The target was the phosphocarrier protein HPr from Fibrobacterota.

Target sequence: MITKIFTVSNKLGIHARPAGMIVDITGQAKSDVSIVFEGSKANAKSILNVMMLAIPAGSEVKFEIDGDDEELVVQQLEKLFDDHFNEEPC

Starting nanobody (VHH), numbered sequentially along the chain: QLQLVESGGGLVQPGGSLRLSCEASGFTFSNSHTGWYRQAPGKQRELVANITSEGITDYADSVKGRFTISRDNAKNTVYLQMNSLRPEDTAIYYCKKVIIYSDGSVPFYWGKGTPVTVSS

This is the structural model for those sequences.
């Protein structure tokens, strides 16, 4: 299992578009993927679950990835957050 | 700060049933998505069930087949029917409403929680 903390650096936070980009990665993963924000844990393979966390810009969010492809999934998520979801950075 | 009011919690024996209610006070949330979360003592709060404004539902694996989420827009209320309850379902149950606006903003509201105890 890999645990990784990312910072949400795009100006609008995790709205529908970034949530969809996350699920594009996690939905193809063989690993179990959980997303945790402010003490609330949800399944990161469901766009509804990701959006329900309502994560604002500037937040730290934690991913818990457990499975055969966990290292690939972490790399893909890391690039996505580093690129600010291809949105205006805050 | 606007709040949601949960009710219907209590003490029940294993195998029993409860129905939780989440009523929005002060205005209508017909365009909202609603989630039920639970937090057991010493554990992280976890999402249990979601329902969209259009009625699409999703459940945590631990409750699939036992819990049913539904909404009644006329009463501004979302329900969680919990059947075949187990001791591990013991938690404080919170409802959260989220509104997704076309400008990308996602305001949200939490309830204060309703305790559920499943024990002999």

All structures and outcomes here came from computation, and none was measured in an experiment.

The first candidate combined K96H and F108M in the binder's CDR3, and computed binding went down relative to the start. A long, positively charged side chain became a shorter ring, and an aromatic ring became a flexible thioether. Neither design had a reliable pose on HPr, so contacts could not explain the drop.

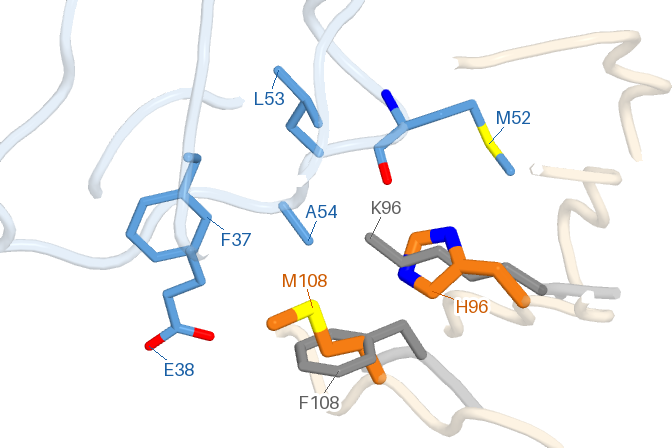
K96H and F108M near target F37, E38, M52, L53 and A54, with old side chains in gray, new ones in orange and target residues in blue. Throughout, dashed lines are the polar contacts of just the one model drawn; the discussion ignores those that don't recur across predictions.

N50Y, alone in CDR2, came out behind the start in the prediction. A small amide may have suited this position better than a bulky phenol, though there was no dependable pose to show why.

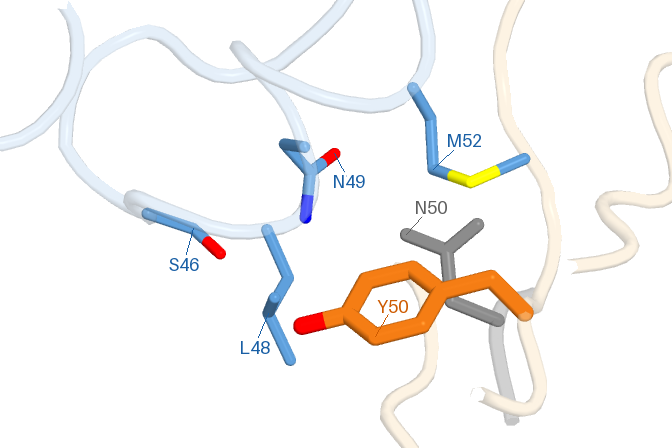
N50Y with target S46, L48, N49 and M52.

Pairing G35Y in CDR1 with V106I in CDR3 lowered computed binding. The first put a large ring where there had been no side chain, while the second added just one carbon. The binder's placement remained uncertain, and the two effects could not be separated.

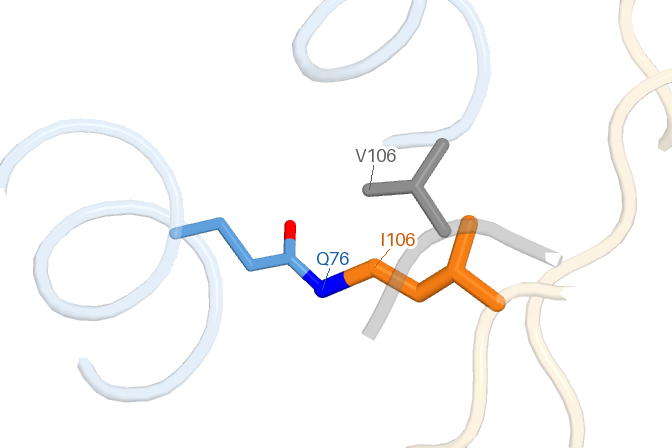
V106I with target Q76, the old binder superimposed on the new pose.

G35I with the CDR2 mutation T52A also fell behind the start in the prediction. Isoleucine added branched bulk and restricted a flexible backbone position, and alanine removed threonine's hydroxyl and methyl groups. No trustworthy contacts emerged.

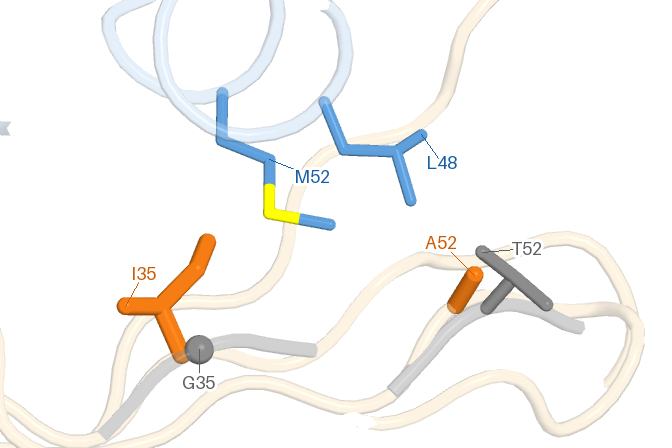
T52A and G35I with target L48 and M52.

With T34Y in CDR1 and V98L in CDR3, computed binding went down. Both exchanged a compact, beta-branched residue for a larger one, but the complex was too uncertain to tell whether size was the problem.

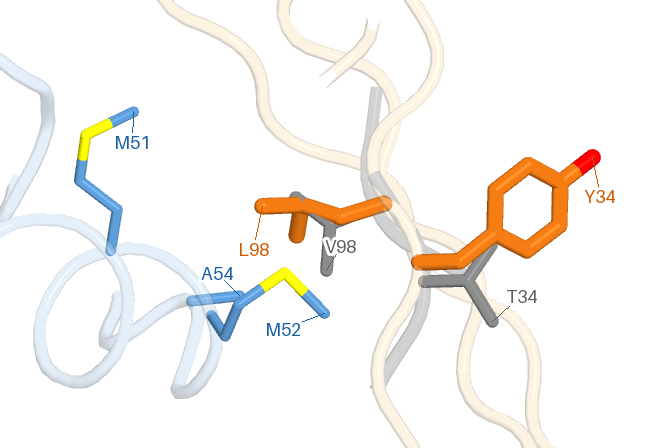
V98L and T34Y with target M51, M52 and A54.

The next candidate carried D58N in CDR2 and V98F in CDR3, and it trailed the start in the prediction. It removed a negative charge at one site and added an aromatic ring at the other. Without a settled pose, this comparison alone could not assign the loss to either.

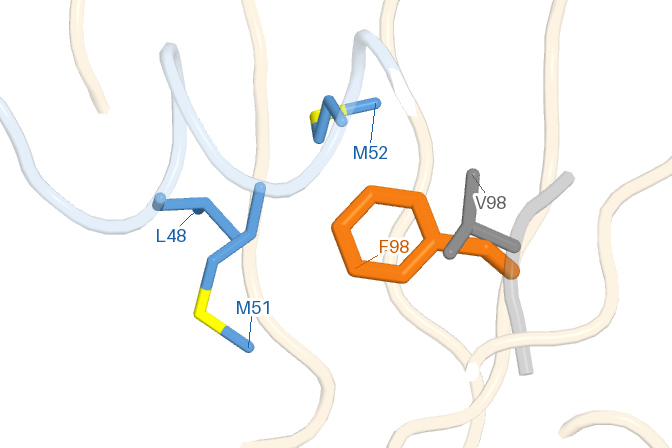
V98F with target L48, M51 and M52.

Combining G35I with D58R sent computed binding down. The added bulk in CDR1 came this time with a charge reversal and a much longer side chain in CDR2, and again there was no reliable interface to interpret.

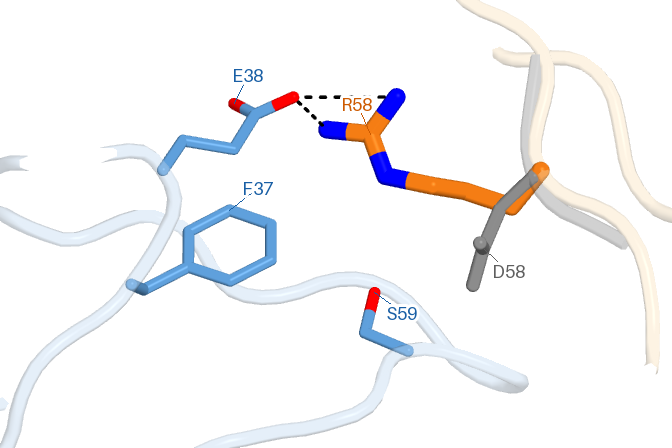
D58R with target F37, E38 and S59, the old binder superimposed on the new pose.

G35V plus V98W came out behind in the prediction. Valine was a smaller addition at binder position 35 than those before it, while tryptophan was a very large one at 98. The extra hydrophobic surface did not yield a well-defined complex.

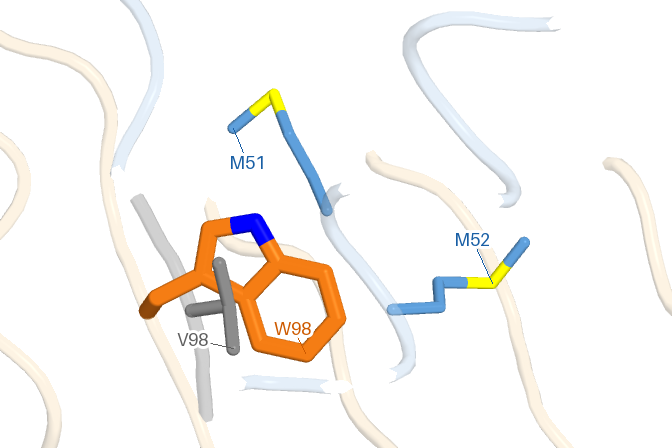
V98W with target M51 and M52, the old binder superimposed on the new pose.

When N50Y was joined by K96A, computed binding dropped. Cutting the CDR3 lysine back to a methyl group removed its charge and reach, and did not rescue the tyrosine in CDR2. The pose stayed unresolved.

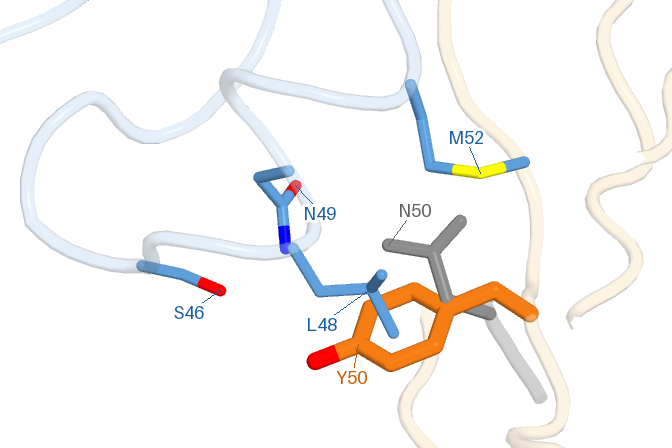
N50Y beside target S46, L48, N49 and M52.

N50Y together with V98F likewise ranked behind in the prediction, leaving the start as the running best. Two new aromatic rings gave no dependable contacts. Rings can bury a lot of surface, but they are rigid and need a space of matching shape.

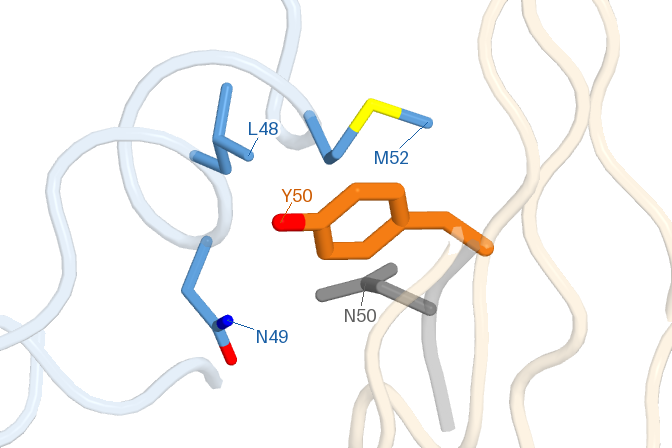
N50Y with target L48, N49 and M52.

D58N on its own raised computed binding and became the running best. Where the start had no reliable pose, this candidate had one, with binder N58 hydrogen bonding to target S46 and N49, a loop residue and a nearby helix residue. Asparagine is about the size of aspartate, but it is neutral and can donate as well as accept hydrogen bonds, which plausibly suited these uncharged polar partners. Since D58N had lost when paired with V98F, the phenylalanine now appeared responsible for that earlier result.

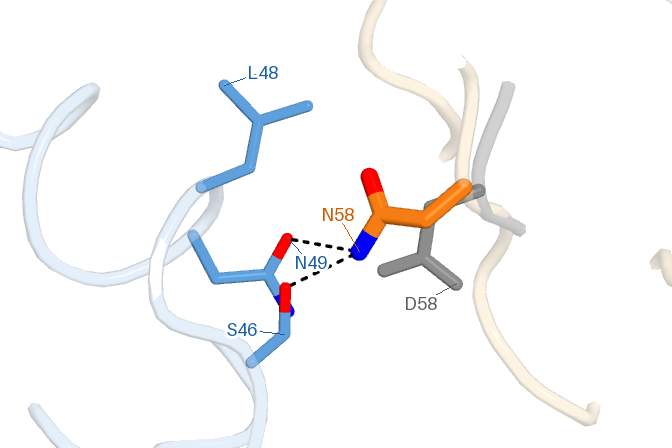
D58N with target S46, L48 and N49.

On that background, T52N in CDR2 and V106L in CDR3 came out far ahead in the prediction, and both were carried forward. The local changes were modest: binder T52 had rested against target L48, which N52 only grazed, and L106 lay against target A54 as the valine had.

More happened elsewhere. Binder H33 gained packing against target M51, binder L47 settled against target M52, and binder Y37 formed a hydrogen bond to the backbone of that same M52. Binder N58 lost its bond to target S46. The pair may have let the nanobody sit more closely around the two methionines of the target helix, although neither mutation could be credited separately.

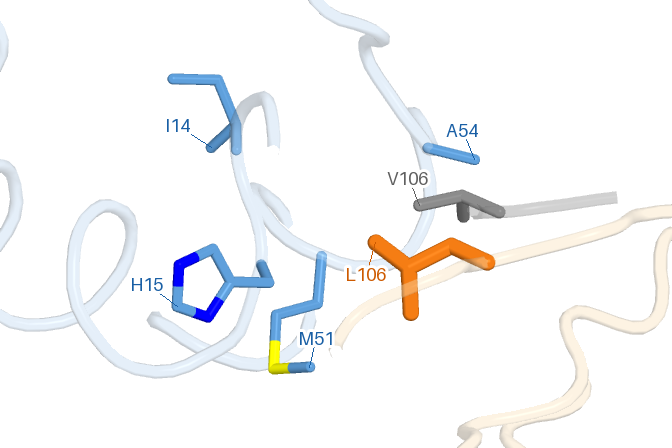
V106L with target I14, H15, M51 and A54.

I56Y in CDR2 with K96D in CDR3 sent computed binding far below the running best. Binder K96 had both packed against target M52 and hydrogen bonded to its backbone. In this candidate the pose changed, and D96 formed a salt bridge with target R17. Binder position 56 went from brushing target L48 to packing against target I47. Aspartate has neither lysine's hydrocarbon stem nor its donor group, so losing the hold on target M52 was a plausible cause, though the tyrosine may have contributed. The new salt bridge did not make up for the loss.

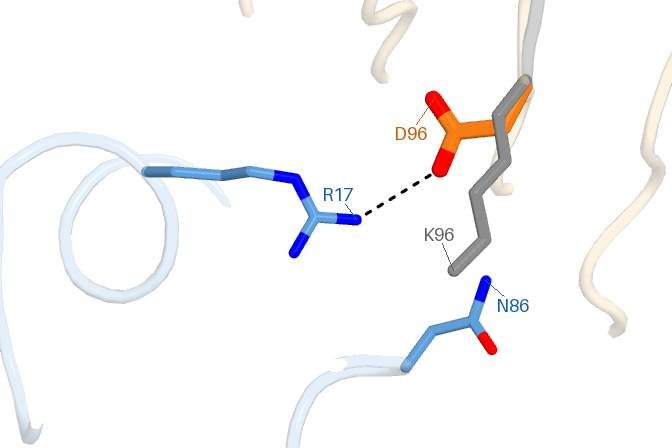
K96D with target R17 and N86, the old binder superimposed on the new pose.

The single CDR1 mutation G35F came out far behind in the prediction. Binder G35 had been just within reach of target M52, and with phenylalanine there the complex no longer had a reliable pose. Glycine probably left room for the methionine or for neighbouring binder side chains. That reading also fitted the earlier losses involving tyrosine, isoleucine and valine here, although each had come with a second mutation.

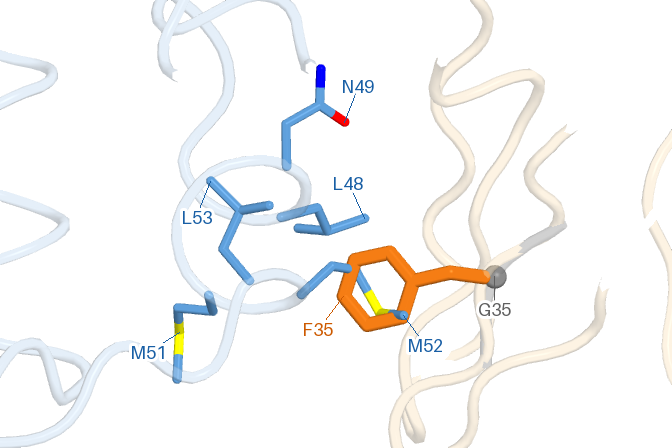
G35F overlaid on the earlier design's pose, with target L48, N49, M51, M52 and L53.

With G35F accompanied by T57V in CDR2, computed binding again fell steeply. Binder T57 had made only glancing contact with target L48, and valine kept its shape while replacing the hydroxyl with a methyl. The pose was lost here too, and G35F alone had been enough to do that, so little could be learned about position 57.

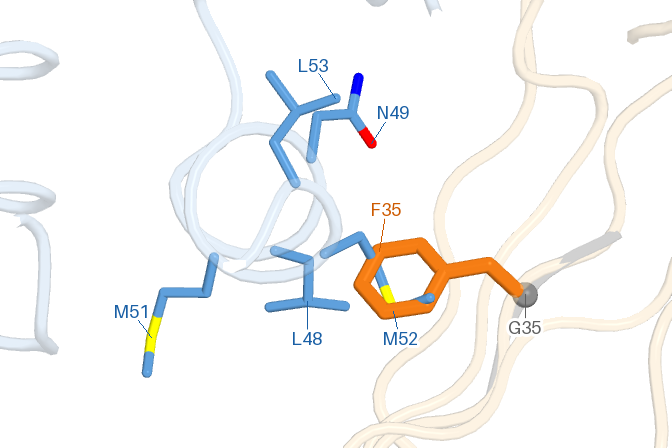
G35F from the paired candidate, overlaid on the earlier design's pose, with target L48, N49, M51, M52 and L53.

H33I in CDR1 and I56L in CDR2 raised computed binding by a large margin, giving a new running best. Binder H33 had packed against target M51, whereas I33 reached across target L48, M51 and M52. Binder L56 made fuller contact with target L48, which the isoleucine had only skimmed. An aliphatic side chain probably matched this greasy helix face better than a polar imidazole, and leucine's more distant branch point may have improved its reach. Neither mutation was tested alone.

The surrounding contacts shifted as well. Binder Y37 traded its hydrogen bond to the target M52 backbone for packing against that residue, and binder R45 gained a hydrogen bond to the backbone of target E38. Binder N58 switched its hydrogen bond from target N49 to S46, while binder N50 stopped packing against target L48.

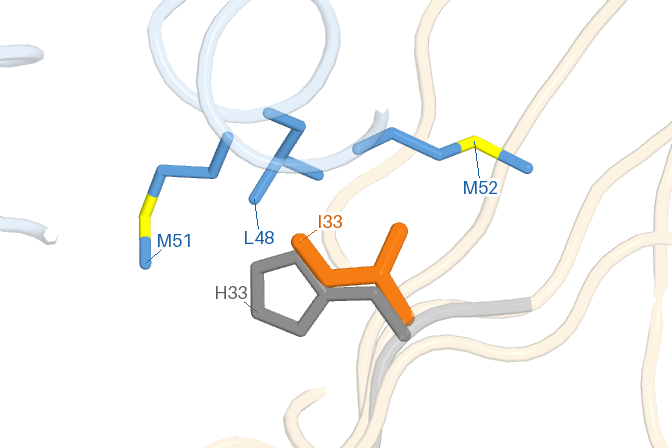
H33I with target L48, M51 and M52.

L56V left computed binding essentially unchanged, and the running best kept its leucine. Both side chains packed against target L48, suggesting that in this background the smaller valine supplied enough hydrophobic contact.

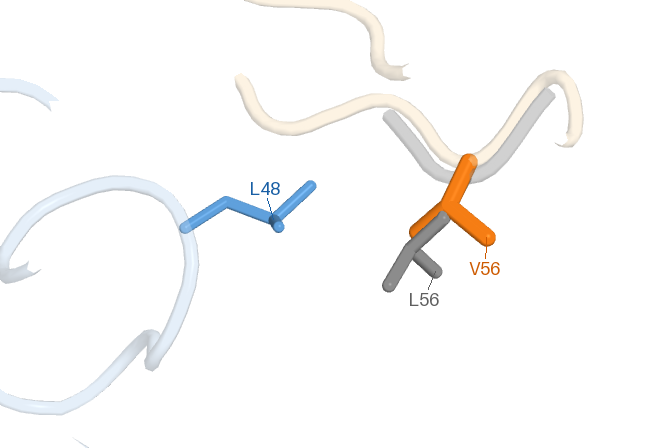
L56V with target L48.

The CDR3 pair V98I and D103V came out behind the running best in the prediction. Binder I98 kept valine's contact with target M52 and added M51. Binder D103 had lightly touched target L12, whereas V103 found no consistent partner. Elsewhere, binder N50 gained packing against target L48, and binder L106 against target M51. These mostly added contacts did not explain the decline. Crowding at 98 or the loss of a solvent-friendly charge at 103 were both possible.

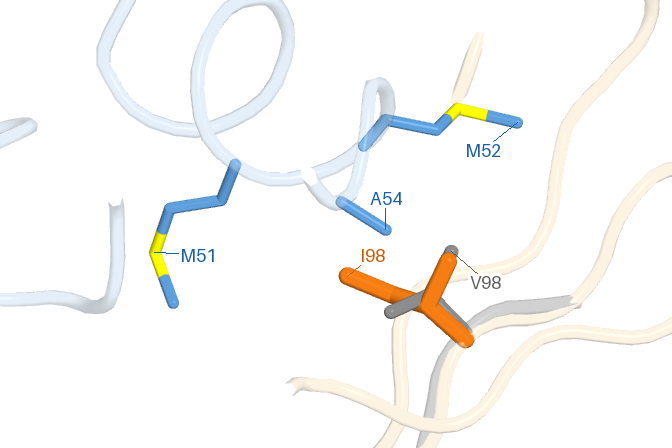
V98I with target M51, M52 and A54.

The best design overall carried H33I, T52N, I56L, D58N and V106L, and it came out far ahead of the start in the prediction, with a confidently modelled interface.

Its sequence: QLQLVESGGGLVQPGGSLRLSCEASGFTFSNSITGWYRQAPGKQRELVANINSEGLTNYADSVKGRFTISRDNAKNTVYLQMNSLRPEDTAIYYCKKVIIYSDGSLPFYWGKGTPVTVSS

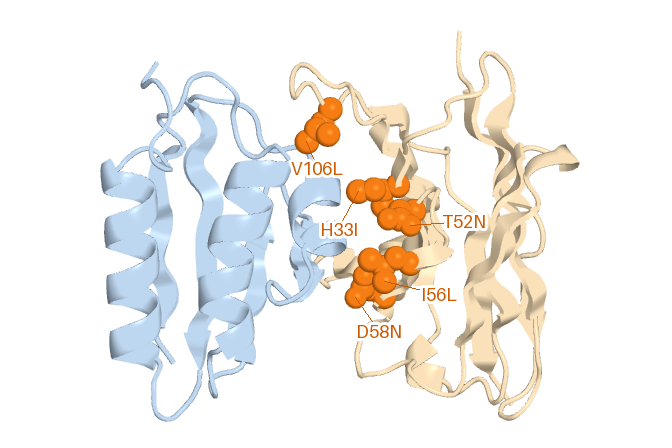
The whole final complex, with the target in pale blue, the binder in pale orange and side chains that differ from the start as orange spheres.

For this target, the predictions favored a close hydrophobic fit around the helix bearing L48, M51 and M52. Binder I33 spanned that patch, with binder N52 and L56 against target L48 and binder I100 against target M51. Binder Y37, L47, N50, K96 and V98 surrounded target M52, and binder L106 and F108 covered nearby target A54. Moderately sized aliphatic side chains suited binder positions 33, 56 and 106, with valine serving about as well as leucine at 56.

Around that patch, the favored design used neutral amides, with binder N58 hydrogen bonding to target S46 and binder N50 to target N49, while binder K96 reached the backbone of target M52. The framework also carried part of the interface. Binder R45 bonded to target S40 and the E38 backbone, and paired main chain to main chain with target G39 and K41. Binder L47 made another main-chain bond to target K41, against which binder Q44 packed.

The predictions favored keeping binder position 35 as glycine and disfavored aspartate at 58, tyrosine at 50 and phenylalanine at 35 or 98. Every candidate that replaced binder K96 or enlarged V98 also lost computed binding, although always alongside another mutation, so lysine and valine remained the best-supported choices there.